The target is a cupin domain-containing protein from the Terrabacteria group.

Target sequence: MAGQQVTSLDAPDQVLDMERGRFDIVHIAGGGVGRATFQPGWKWSEHEKPVVGGGDYCEAPHFLYVATGRLHVVMSDGDEVELKAGDIATIPAGHDGWVVGDEPVTMIDFGGVAKPF

Starting minibinder sequence: MSEALRERIREQLEFLPEVRRLRRRALEEGSPEAWRAFRKAFMVAQLRALYISQMAAGQGYEDAQSEETLEAMLRR

All structures and outcomes described here are computed predictions, and none has been measured.

## Round 1: E62P

E62P ranks worse than the starting design. Binder E62, in the first strand, only grazes target G30 and K115, yet the proline variant cannot be placed reliably on the target. Proline lacks a backbone NH and may distort a strand whose next residue, D63, hydrogen-bonds to the backbone of target G30.

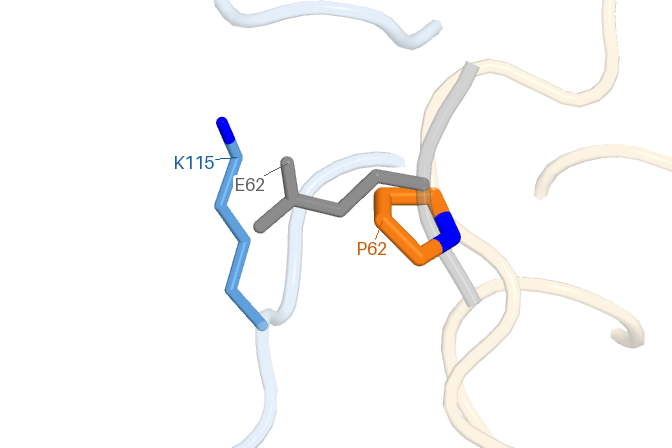
E62P near target K115, with the old side chain in gray, the new one in orange and target residues in blue. These views use one predicted model apiece and draw its polar contacts as dashes; the description keeps to bonds found in a majority of the models.

## Round 2: M55A

M55A is expected to reduce affinity. Binder M55, in the second helix, lies against target E59, whereas the alanine variant has no dependable binding mode. A methyl group is probably too short to cover the aliphatic part of that glutamate.

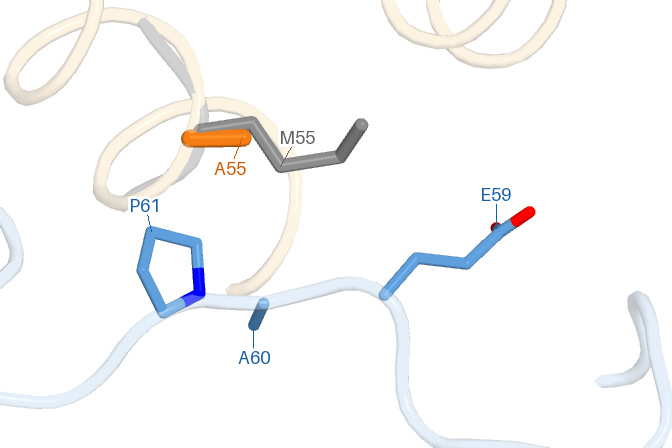
M55A, overlaid on the earlier design's pose, with target E59, A60 and P61.

## Round 3: L50P+A57S+Q65F

With L50P+A57S+Q65F, the modelled interface deteriorates. In the parent sequence, L50 meets target I25, A57 rests on target G112 and V113, and Q65 hydrogen-bonds to the backbone of target G31. The variant's placement is uncertain. Proline within the second helix is a plausible cause, but the changes cannot be separated.

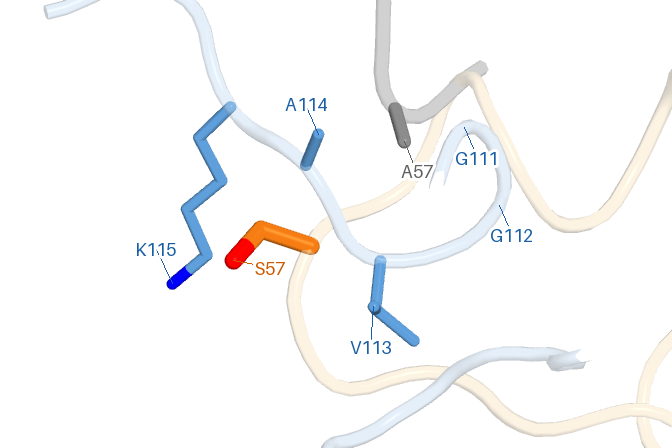
A57S, overlaid on the earlier design's pose, beside target residues G111 to K115.

## Round 4: Y51W

The Y51W variant ranks worse. Binder Y51, in the second helix, hydrogen-bonds to target W44 and E48 and nestles among target E48, V52, C58 and A60. Tryptophan yields no trustworthy complex, perhaps because its larger ring fits poorly and lacks the hydroxyl.

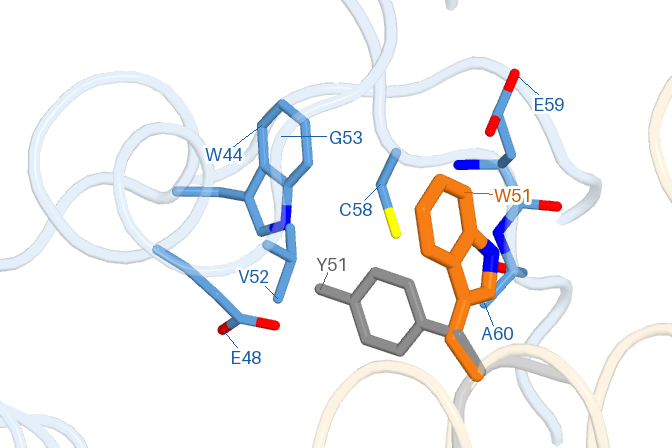
Y51W, overlaid on the earlier design's pose, among target W44, E48, V52, C58 and A60.

## Round 5: L47R

L47R is expected to reduce affinity. From the second helix, binder L47 occupies a largely hydrophobic patch formed by target L16, M18, F23, E48, V51 and V52. With arginine, the binder's position becomes unclear. Burying a charge there probably costs more than pairing with target E48 could return.

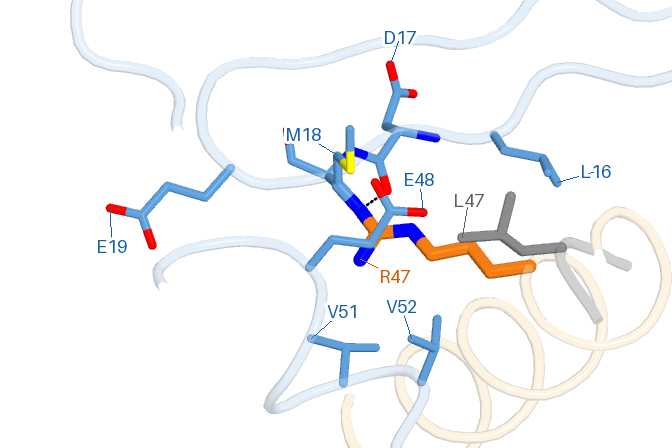
L47R with target L16, M18, E48, V51 and V52.

## Round 6: L47A+Q54E+M55L

The modelled interface deteriorates with L47A+Q54E+M55L, and no reliable complex emerges. Alanine would leave the hydrophobic patch around binder position 47 underfilled. Binder Q54 contacts target A60 and hydrogen-bonds to target D109, which glutamate could repel, while leucine may not reproduce the fit of M55 against target E59. Any of these could contribute.

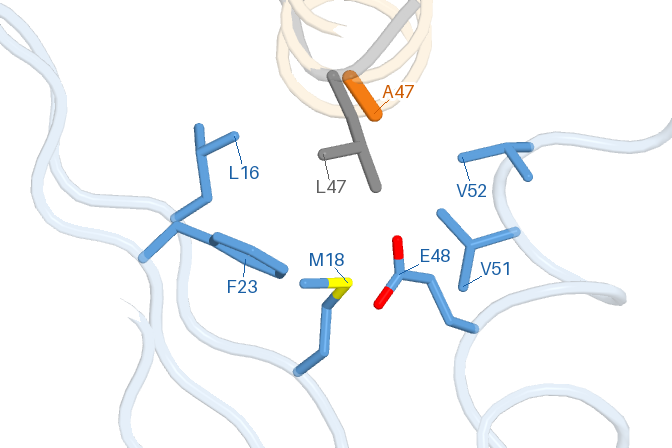
L47A, overlaid on the earlier design's pose, with target L16, M18, F23, V51 and V52.

## Round 7: S53Y

S53Y ranks worse than the parent sequence. Binder S53, in the second helix, just brushes target G112, and the tyrosine variant lacks a well-defined binding mode. There may be too little room for a ring so close to the target backbone.

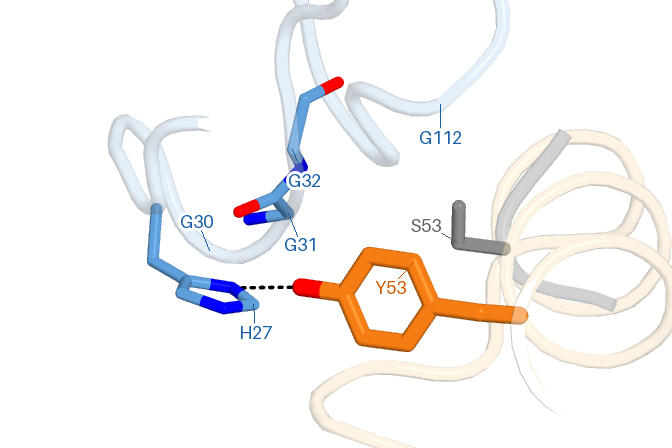
S53Y near target H27, G30, G31, G32 and G112.

## Round 8: Q54R

Reduced affinity is predicted for Q54R. The parent's glutamine lies against target A60 and hydrogen-bonds to target D109. Arginine could in principle form a salt bridge with that aspartate, but the variant cannot be positioned with confidence. The site may suit a shorter, neutral side chain.

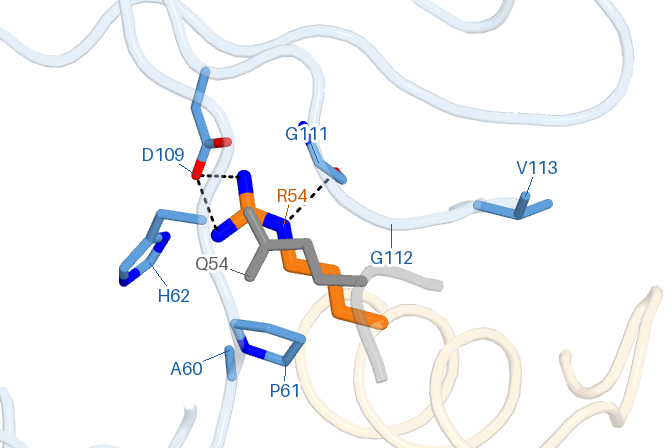
Q54R with target A60, P61, H62 and D109.

## Round 9: L50Y

L50Y is expected to enhance affinity, and the variant becomes the parent sequence. Leucine at this second-helix position touches target I25, while tyrosine keeps that contact and reaches target F23. The aromatic ring probably covers this hydrophobic strand surface more fully. Elsewhere, binder R8 gains contact with target G54, and binder M55 with target A60.

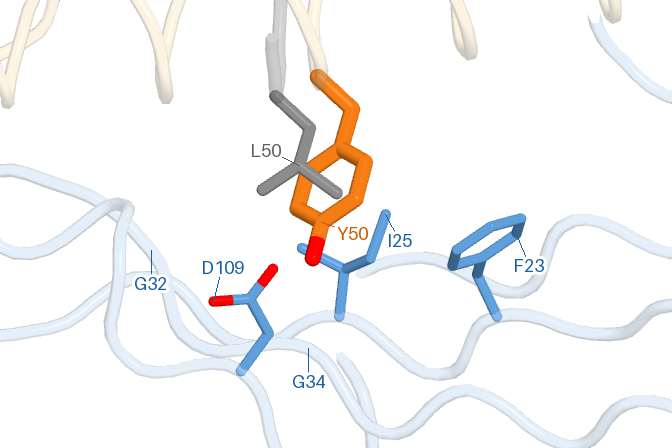
L50Y with target F23, I25, G34 and D109.

## Round 10: M73R

M73R ranks better and is carried forward alongside L50Y. Neither residue at this position, in the binder's second strand, touches the target consistently.

The differences lie elsewhere. Binder R48 gains a hydrogen bond to the backbone of target V51. Binder Y51 exchanges its hydrogen bonds to target W44 and E48 for one to the backbone of target E59, and now rests against W44. Binder M43 loses contact with target L16. The contacts do not explain how the change brings this about.

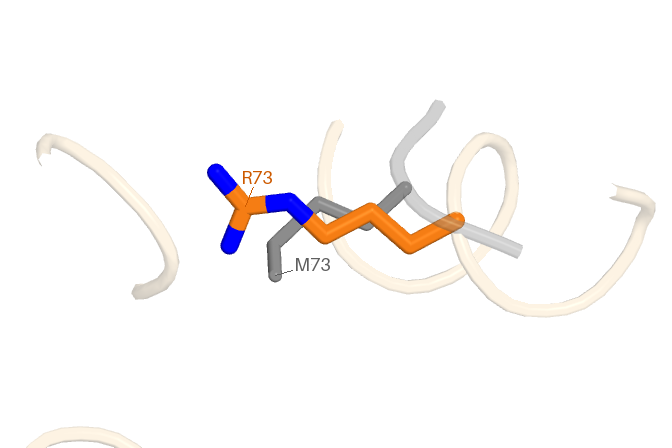
M73R, with no target residue close enough to be drawn.

## Round 11: A64L

A64L ranks about level with the parent sequence and is not retained. In the binder's first strand, neither alanine nor leucine makes lasting contact with the target, so the added hydrophobic bulk apparently has no partner in this pose.

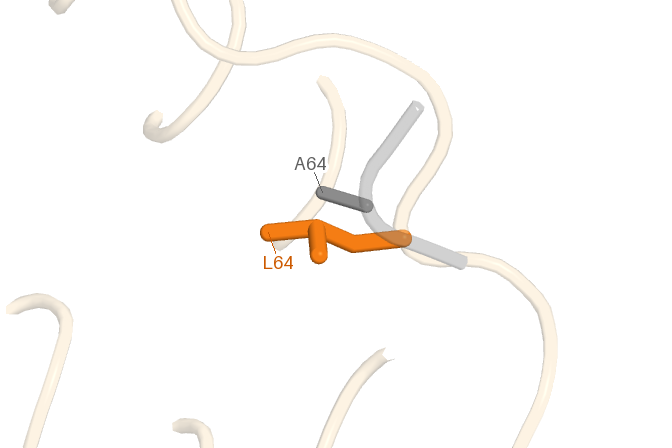
A64L, with no target residue within drawing range.

## Round 12: L47K

With L47K, the modelled interface deteriorates sharply. The parent's leucine sits among target L16, M18, F23, V51 and V52, while the lysine variant has no reliable placement. As with arginine, a charged tip seems poorly suited to these nonpolar surroundings.

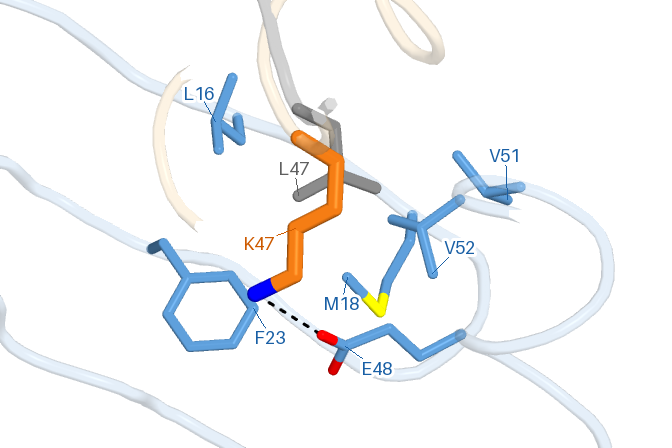
L47K among target L16, M18, F23, V51 and V52.

## Round 13: R8Q

R8Q is expected to reduce affinity greatly. Binder R8, in the first helix, forms a salt bridge with target E59 and contacts target G54, whereas glutamine only skims target V52, G53 and G54. Binder R48 and Y51 also lose their hydrogen bonds to the target backbone.

Binder A4 now meets target E59, M43 regains target L16, and Y51 again hydrogen-bonds to target W44 instead of resting against it. These gains seem not to make up for the lost charge pair.

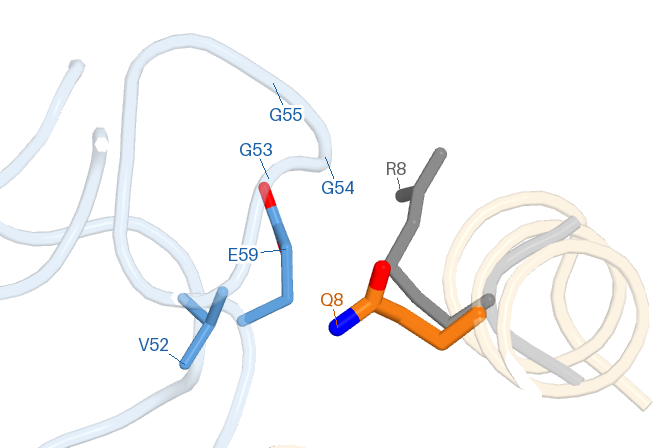
R8Q with target V52, G53, G54 and E59.

## Round 14: G60W

G60W ranks far worse. Binder G60 lies in the loop after the second helix, in faint contact with target A114, and the tryptophan variant's binding mode is unresolved. The turn may need a backbone conformation that favors glycine, or may lack space for the ring.

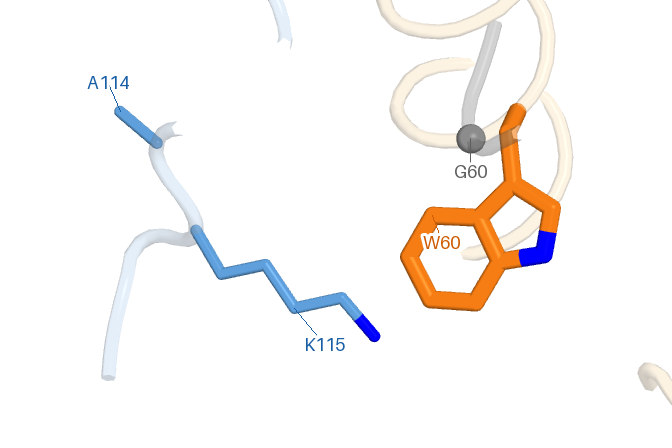
G60W beside target A114 and K115.

## Round 15: L47R

Applied to the current parent sequence, L47R is expected to reduce affinity substantially. Leucine's contacts with target L16, M18, F23, V51 and V52 again give way to an uncertain complex. The changes adopted since round 5 do not appear to make a charge tolerable here.

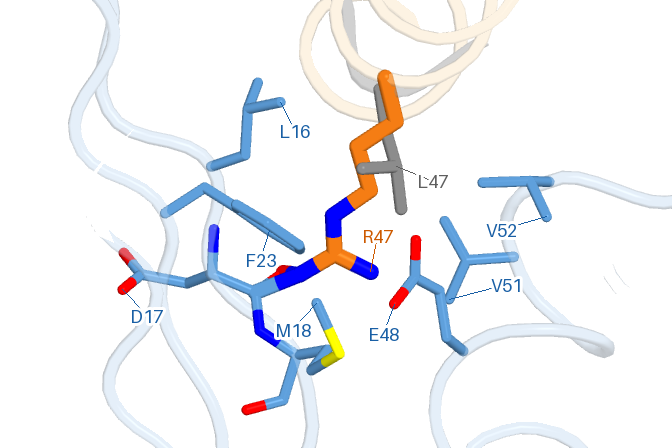
L47R with target L16, M18, F23, E48, V51 and V52.

## Round 16: M43Q+D63F+A64L

With M43Q+D63F+A64L, the modelled interface improves greatly, and all three changes enter the parent sequence. In the second helix, M43 only grazes target D17, while Q43 lies against target L16. In the first strand, the slight contact of D63 with target G30 gives way to a backbone-to-backbone hydrogen bond between F63 and target K115. Binder L64 meets target F117, where alanine had no steady partner.

Binder Y50 also extends to target L16 and V113, and binder S53 reaches V113, although binder A57 loses target G112 and A114. The strand appears to pair with the target's C-terminal tail, with any effect of phenylalanine on that backbone bond being indirect. A64L alone made little difference in round 11, so the gain probably needs at least one of the other changes, but neither can be singled out.

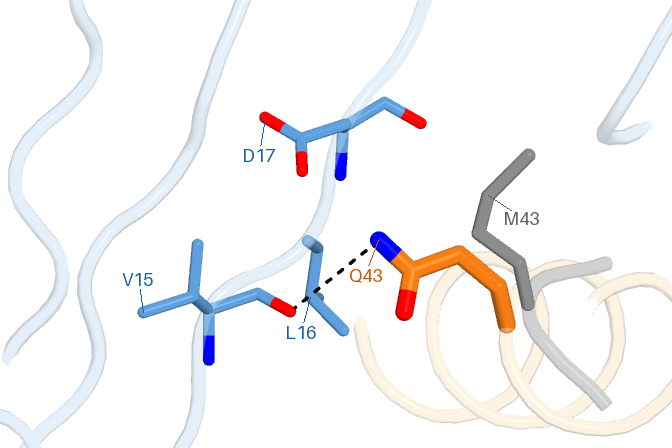
M43Q with target V15, L16 and D17.

## Round 17: Y50P

The Y50P variant ranks far worse. Binder Y50 now spans target L16, F23, I25 and V113, and with proline no credible complex is obtained. Proline removes the broad aromatic surface and probably disturbs the helix, consistent with the poorer ranking of the L50P combination in round 3.

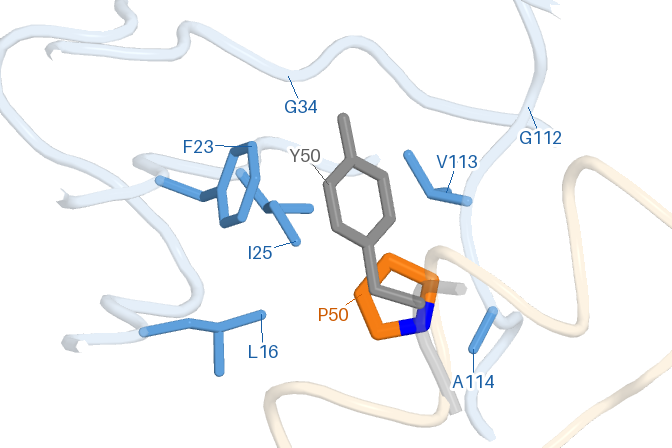
Y50P, overlaid on the earlier design's pose, with target L16, F23, I25 and V113.

## Round 18: V44I+R48I+R73E

A large reduction in affinity is predicted for V44I+R48I+R73E. In the parent sequence, V44 touches target V51, R48 hydrogen-bonds to the backbone of that residue, and R73 now lies against target F117. The variant cannot be placed reliably. Isoleucine has no side-chain donor to replace that of R48, and R73E reverses a charge near the target's tail, but their individual effects are unknown.

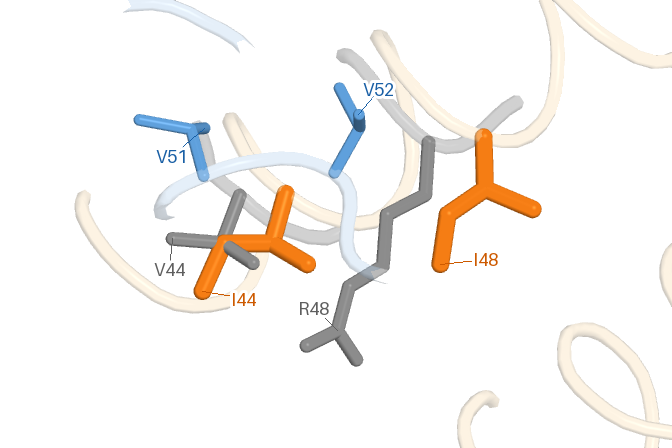
R48I and V44I with target V51 and V52.

## The final design and the target's preferences

The best design is that of round 16, carrying M43Q+L50Y+D63F+A64L+M73R. It ranks far better than the starting design, and its interface is predicted with confidence.

Final sequence: MSEALRERIREQLEFLPEVRRLRRRALEEGSPEAWRAFRKAFQVAQLRAYYISQMAAGQGYEFLQSEETLEARLRR

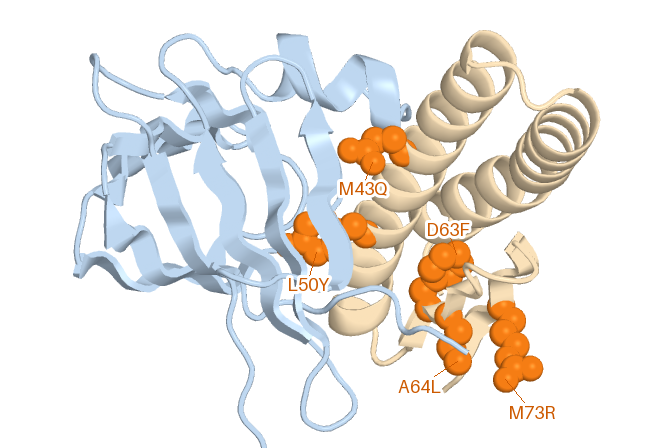
The final complex, with the target in pale blue, the binder in pale orange and side chains that differ from the start as orange spheres.

The predictions favor a helix that lays nonpolar side chains across the target's hydrophobic surface: leucine at binder position 47 against target L16, M18, F23 and V51, and tyrosine at 50 against target L16, F23, I25 and V113. Binder Q43, V44 and Q46 border this patch.

Around target E59 and A60, they favor tyrosine at binder position 51 for both its ring and its hydrogen bonding, methionine at 55, and arginine at 8 for the salt bridge. A neutral glutamine at 54 suits target D109, and R48 supplies a hydrogen bond to the backbone of target V51.

The favored design also engages the target's tail. Binder F63 and Q65 pair with the backbone of target K115, binder E62 forms a salt bridge with its side chain, and binder L64, S66 and R73 gather around target F117.

The predictions disfavor a positive charge at binder positions 47 or 54, loss of the charge at 8, proline at 50 or 62, alanine at 55, and large rings in place of Y51, S53 or G60.